A minibinder against a Caulobacteraceae tail assembly chaperone

The target was a tail assembly chaperone from a Caulobacteraceae bacterium, possibly just one domain of it.

Target sequence: MALTREQIKAKRGVRPRVPVEVPELGGTVYVARMTARERDDFEFMVTGGKVGMPTTPKNIRAKFCTLVCVKEDGTRMFEEDDAEWIGDLDTNVVQAIVDEGFRLNGIGVNALEDATKN

Its site was largely helical, with adjoining loops, and mixed hydrophobic side chains with charged and polar ones. The binder, a three-helix, 73-residue protein, began by meeting it mainly through its first helix.

Starting binder: QKLTKSEIESYLIIFLYALYYAVKKGDKEEAEYAIDYAKELIKELDKFDPENAKRFRNIFEKFEKKHLKKLSQ

Predicted starting complex, target first:
Amino acid sequence: MALTREQIKAKRGVRPRVPVEVPELGGTVYVARMTARERDDFEFMVTGGKVGMPTTPKNIRAKFCTLVCVKEDGTRMFEEDDAEWIGDLDTNVVQAIVDEGFRLNGIGVNALEDATKN
Amino acid sequence: QKLTKSEIESYLIIFLYALYYAVKKGDKEEAEYAIDYAKELIKELDKFDPENAKRFRNIFEKFEKKHLKKLSQ
């Protein structure tokens, strides 16, 4: 059956999410499949976008966390500016989130090699 | 603080995507920037995991050759 416009709109923000244990903080953080807009934001983030100095690598794992971390109900946990303090968290916490975010979002060497086959 | 092996690999993946998108946009400066940063990270990875460093080196060289070939044609 073909979906209606209203049925599609009702699914805004509905996407898979998984819990990630972060024992360093004594709890669990949810990591989600990015929305289309968030995936476009990922592209902008990784290109740095601008001239001059190579600022893209600074704190980029924390910036990625802001794109993929969600509350238990699936809504965004962080805003872009939260990367400033997320980068001060235990590196193992940030890395655990990044690892799952890469997996859930199909970000990796194998996925990119497949995408570049013509 | 020095980067761990896992952190280096995460950065390399990110720069590989940066290279991919730069090539799609035709942005040579951004592509060369991504390649230059990756070369430094690969040198560091080589100290921990030479086999994986070789894998990343081959991937970046393939992109670099493909990008230059398009510009030469």

All structures and binding outcomes here were computed, not measured. Each candidate was built on the running best, initially the starting binder, and compared with it.

1. Y20Q replaced a binder tyrosine that lay against target Leu112 and Thr116. With it, contact with the target was predicted to weaken. No reliable bound structure emerged, but glutamine plausibly covered this patch less well than the ring.

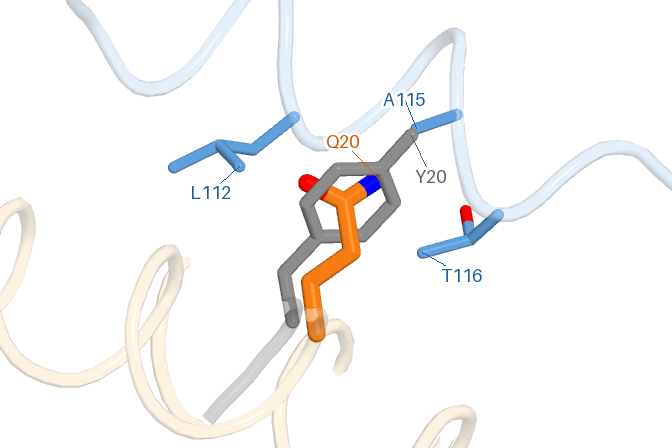
Y20Q near target Leu112, Ala115 and Thr116, with the old side chain gray, the new one orange and target residues blue. In every panel, a dashed line is a polar contact in that particular model; some don't hold up in repeat predictions, and the text doesn't count them.

2. E7Q/Y17I changed Glu7, which paired with target Arg61 and hydrogen-bonded to Thr91, and Tyr17, which met target Phe42, Ile107, Gly108 and Leu112 and bonded to the Gly106 and Gly108 backbone. This binder was predicted to underperform the running best badly. Its placement was uncertain; the lost charge, the shorter branched side chain, or both could have been responsible.

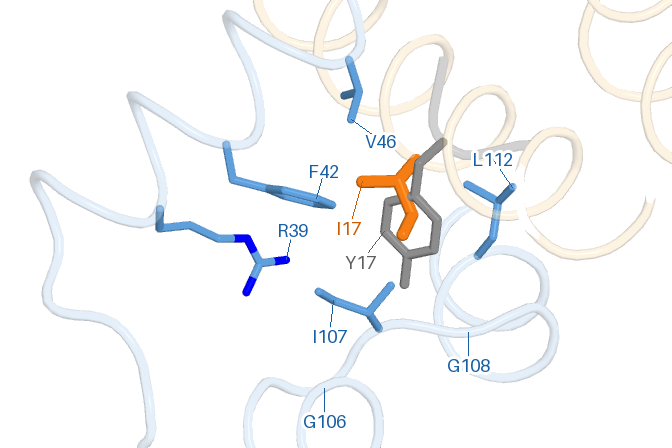
Y17I beside target Phe42, Ile107, Gly108 and Leu112.

3. S6K/Y11D altered Ser6, hydrogen-bonded to target Gln95, and Tyr11, resting on target Ile60. The modelled hold tightened greatly, making this the running best. Lys6 formed a salt bridge with target Asp99, and Asp11 another with target Arg61. Matching both charges probably outweighed the contacts lost along the binder's third helix, though neither substitution was tested alone.

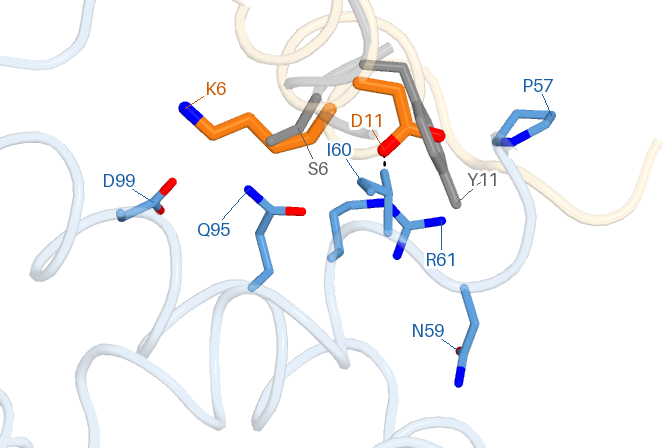
Y11D and S6K with target Ile60, Arg61, Gln95 and Asp99.

4. I13V shortened a side chain touching target Phe102, Ile107 and Gly108. All told, predicted binding was about the same, and Ile13 stayed. Valine reached the same partners, suggesting that the extra carbon added little.

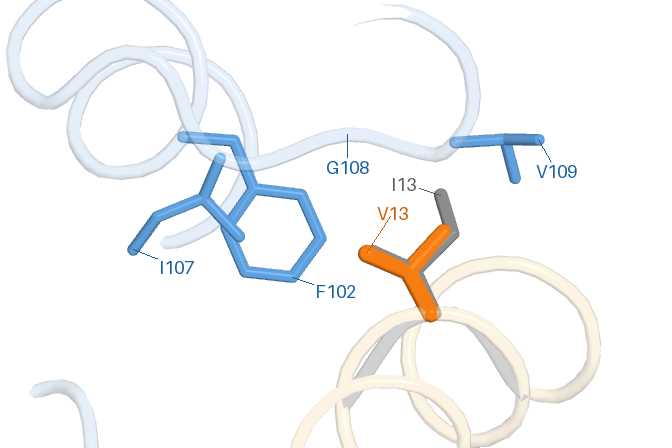
I13V against target Phe102, Ile107 and Gly108.

5. E7D/I59T shortened the glutamate engaging target Arg61 and Thr91 and replaced an isoleucine lying on target Val109. The pair was predicted to make the binder stick far less tightly. Asp7 kept both partners, while Thr59 only grazed target Val109 and Glu113. Lost hydrophobic packing or poorer salt-bridge geometry might have contributed, but the contacts hardly explained so large a drop.

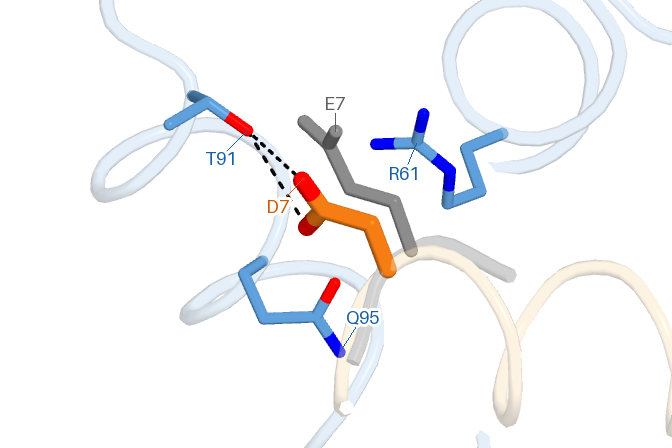
E7D near target Arg61, Thr91 and Gln95.

6. S10K/F63S changed Ser10, tucked against target Arg61 and Phe102 and bonded to Gln95, and Phe63, which brushed target Thr116. The binder was expected to bind much less tightly. Lys10 paired with target Asp99 while binder Lys6 lost that bridge, so the lysines may have competed. Ser63 made no lasting contact, and losing the ring may also have loosened the binder's fold.

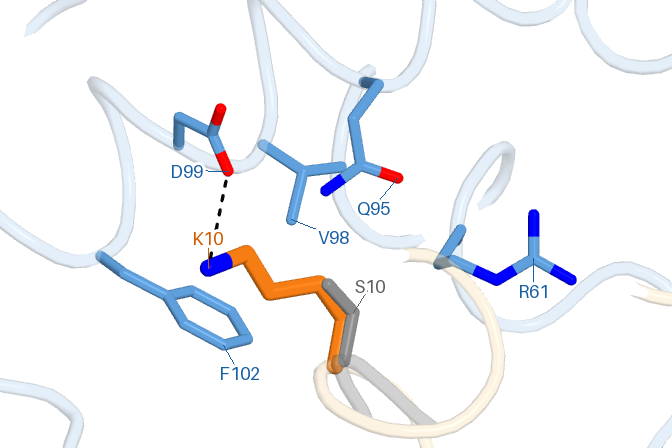
S10K among target Arg61, Gln95, Val98, Asp99 and Phe102.

7. R55A trimmed an arginine that by now only skimmed target Val109. Contact with the target was predicted to remain roughly as strong, and Arg55 was retained. Alanine had no stable partner, but there had apparently been little to lose.

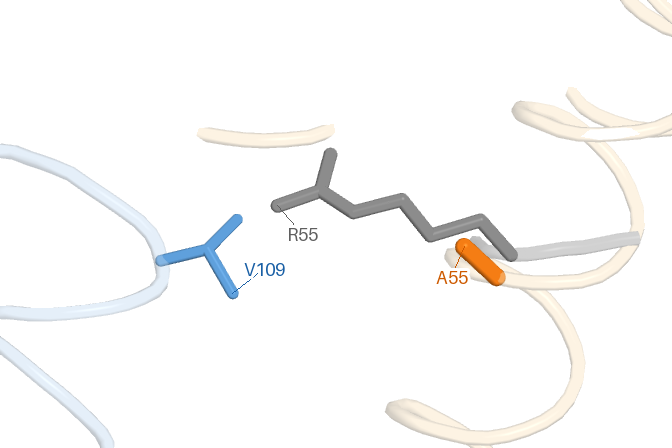
R55A beside target Val109.

8. K6E/Y37H/K66N changed the lysine paired with target Asp99, a tyrosine on target Pro57, and a lysine grazing target Thr116 and Lys117. This variant fell short of the running best in the prediction. His37 still met the proline and Asn66 lost touch. Glu6 gave up the salt bridge and put like charges near each other, the likeliest cost among the three.

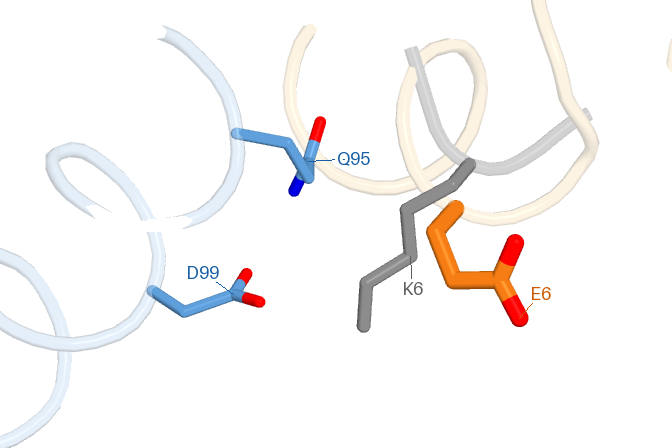
K6E near target Gln95 and Asp99.

9. S10A/D11Y/Y17I/K66R changed the serine bonded to target Gln95, the aspartate paired with target Arg61, the tyrosine on target Phe42 and Leu112, and the lightly engaged Lys66. The predicted hold loosened sharply. No dependable complex was obtained, and with several polar links removed together, no single cause could be assigned.

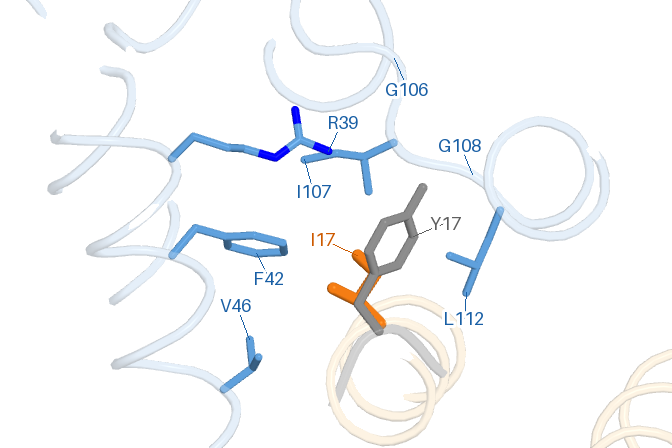
Y17I, laid onto the earlier design's pose, with target Phe42, Ile107, Gly108 and Leu112.

10. I13L moved the branch point of the side chain on target Phe102, Ile107 and Gly108. Overall, the variant was computed to bind more weakly. Leu13 also reached target Val109, but binder Leu16 lost that contact and binder Tyr17 no longer packed against Gly108. Since valine had been tolerated, leucine's shape probably disturbed its neighbours.

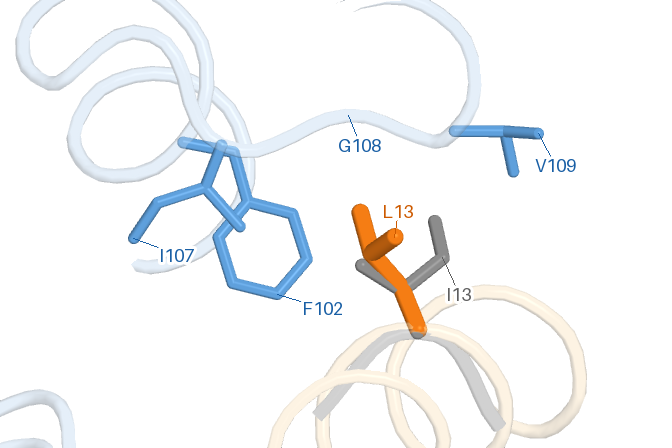
I13L with target Phe102, Ile107, Gly108 and Val109.

11. Y17L/Y37H/F56M/K66R replaced Tyr17, beside the target's Ile107–Gly108 loop, Tyr37 on target Pro57, Phe56 on target Val109, and the peripheral Lys66. The modelled binder stuck far less tightly. Leu17 kept target Phe42 and Leu112 but lost the loop, and His37 left the proline. Met56 kept its partner and Arg66 bonded to the target's Thr116 backbone, which apparently could not offset the thinner packing.

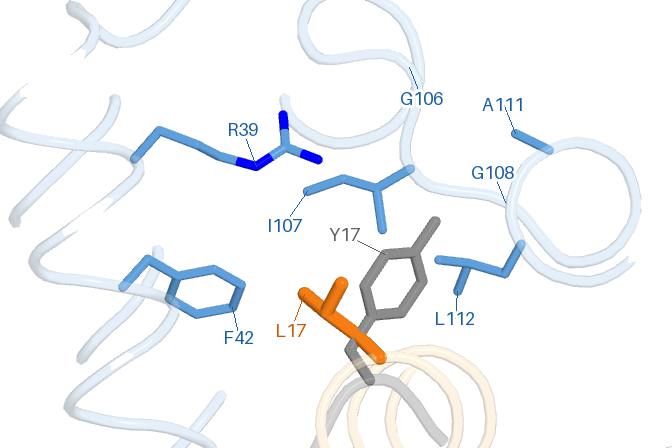
Y17L near target Phe42, Ile107, Gly108 and Leu112.

12. L3R/S10N/K66Q changed Leu3, which brushed target Arg61, Ser10, bonded to target Gln95, and Lys66, which skimmed target Thr116 and Lys117. Much weaker binding was expected. Arg3 remained marginal and Gln66 disengaged. Asn10 bonded to target Asp99 but left Gln95 and Arg61, hinting, as lysine had, that larger residues fitted poorly here.

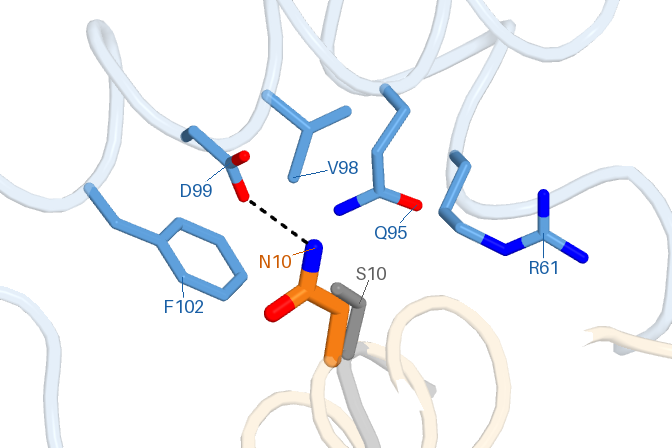
S10N among target Arg61, Gln95, Val98, Asp99 and Phe102.

13. Y21L removed a ring lying across target Phe42, Glu43 and Val46. Contact with the target was predicted to weaken greatly. Leu21 touched only target Glu43 and Thr47, and binder Tyr17 traded its Gly108 backbone bond for bonds to target Arg39 and Glu43. The ring probably both covered this surface and steadied its neighbour.

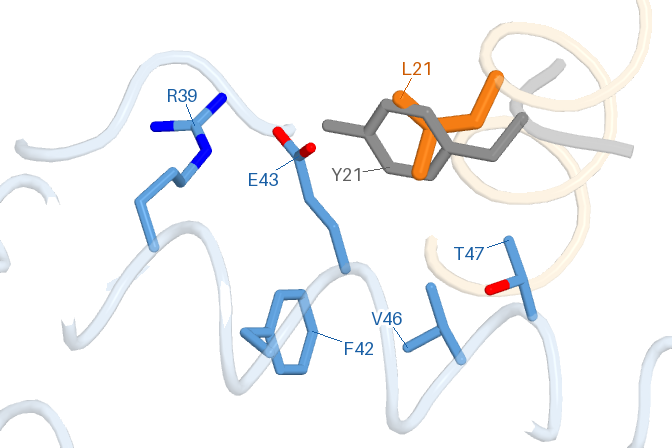
Y21L with target Arg39, Phe42, Glu43, Val46 and Thr47.

14. I14M changed an isoleucine nestled against target Val46, Ile60 and Phe102. The variant was predicted to outbind the running best, and replaced it. Met14 kept those partners and added target Phe42, Arg61 and Phe64; its longer, flexible chain likely filled the hydrophobic pocket more completely.

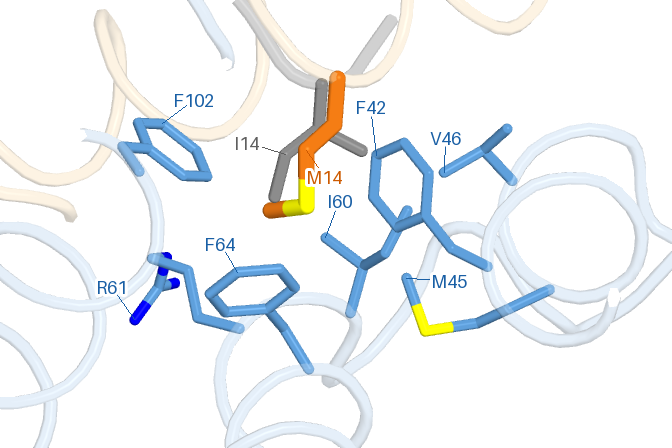
I14M among target Phe42, Val46, Ile60, Phe64 and Phe102.

15. Y17I/E30S altered Tyr17, packed on target Phe42, Ile107 and Leu112 and bonded to the Gly108 backbone, and Glu30, resting on target Thr47. The computed hold loosened drastically. As with the earlier Y17I candidates, no trustworthy pose emerged, casting suspicion on isoleucine, whose branch close to the backbone may have fitted badly.

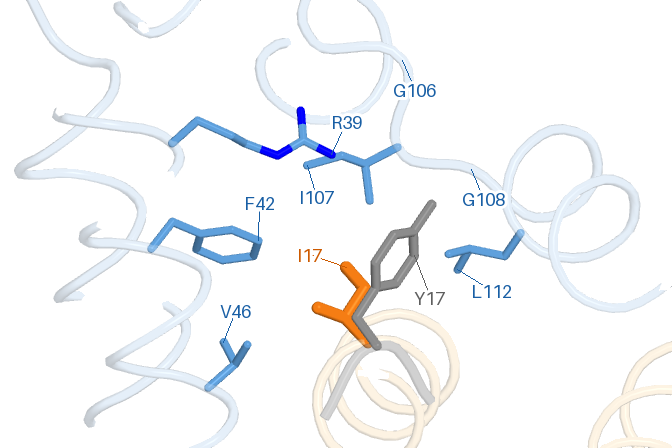
Y17I against target Phe42, Ile107, Gly108 and Leu112.

16. Y17M/E30S/F48K changed the same two residues, along with Phe48, which had no regular target contact. All told, this variant was predicted to bind more strongly, and became the running best. Met17 kept target Phe42, Ile107 and Leu112 without the hydrogen bond, Ser30 bonded to the target's Thr47 backbone, and Lys48 stayed clear. Reach and flexibility at 17 may thus have mattered more than the hydroxyl, although methionine's contribution was not isolated.

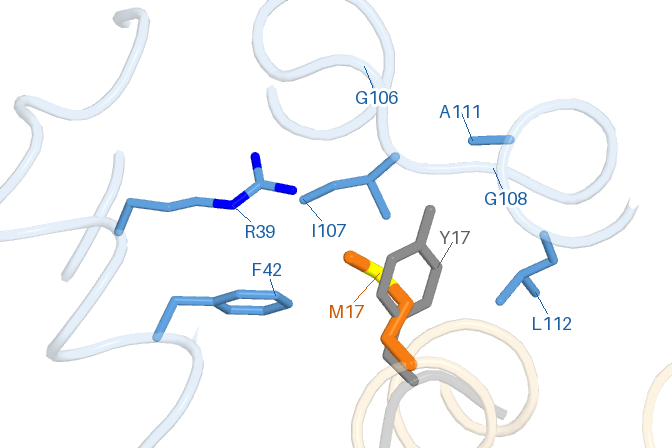
Y17M with target Phe42, Ile107, Gly108 and Leu112.

17. K25R/E44M/N52M/K66R changed Lys25, which grazed target Thr47, Lys66, now bonded to the target's Asn118 backbone, and two residues away from the interface. The set was predicted to make the binder stick more tightly, and was kept. Arg25 lay against target Phe44, Arg66 bonded to the target's Ala115 and Thr116 backbone, and neither new methionine engaged the target. The arginines may have secured the edges, though K66R had also appeared in much poorer candidates.

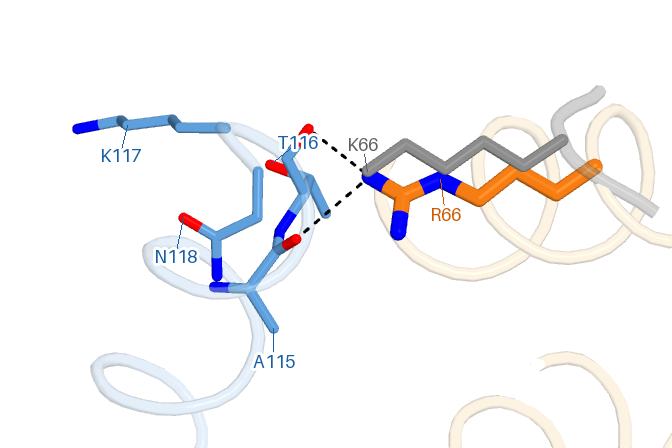
K66R near target Ala115, Thr116, Lys117 and Asn118.

Candidate 17 was the overall best, with a confidently modelled interface and far stronger predicted binding than the start. It carried S6K/Y11D/I14M/Y17M/K25R/E30S/E44M/F48K/N52M/K66R.

Final binder: QKLTKKEIESDLIMFLMALYYAVKRGDKESAEYAIDYAKELIKMLDKKDPEMAKRFRNIFEKFEKRHLKKLSQ

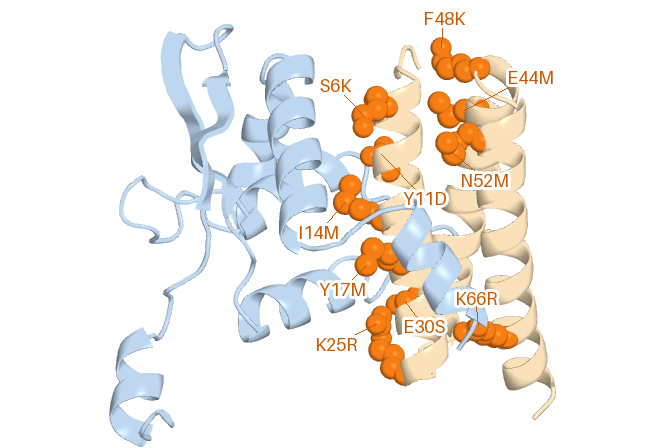
The final complex, with the target pale blue, the binder pale orange and side chains differing from the start as orange spheres.

The predictions favored a first helix with a hydrophobic middle and polar ends. Methionine at binder position 14 suited the pocket around target Phe42, Ile60, Phe64 and Phe102. Position 17 appeared to need a long side chain, methionine or tyrosine, spanning target Phe42, Ile107 and Leu112, and position 13 accepted isoleucine or valine. Tyrosines were preferred at 20 and 21, the latter finally hydrogen-bonding to target Arg39 and Glu43.

At the helix's start, the favored designs placed Lys6 opposite target Asp99, Glu7 and Asp11 near target Arg61, and a small Ser10 bonded to target Gln95. Binder Tyr37 covered target Pro57, while Phe56, Ile59, Phe63 and Arg66 lined the target helix from Val109 to Thr116.

Single substitutions argued against leucine at 13 or 21 and glutamine at 20. Less directly, since they came in combinations, the predictions disfavored isoleucine or leucine at 17, larger residues at 10, a negative charge at 6, and small polar residues at 59 or 63.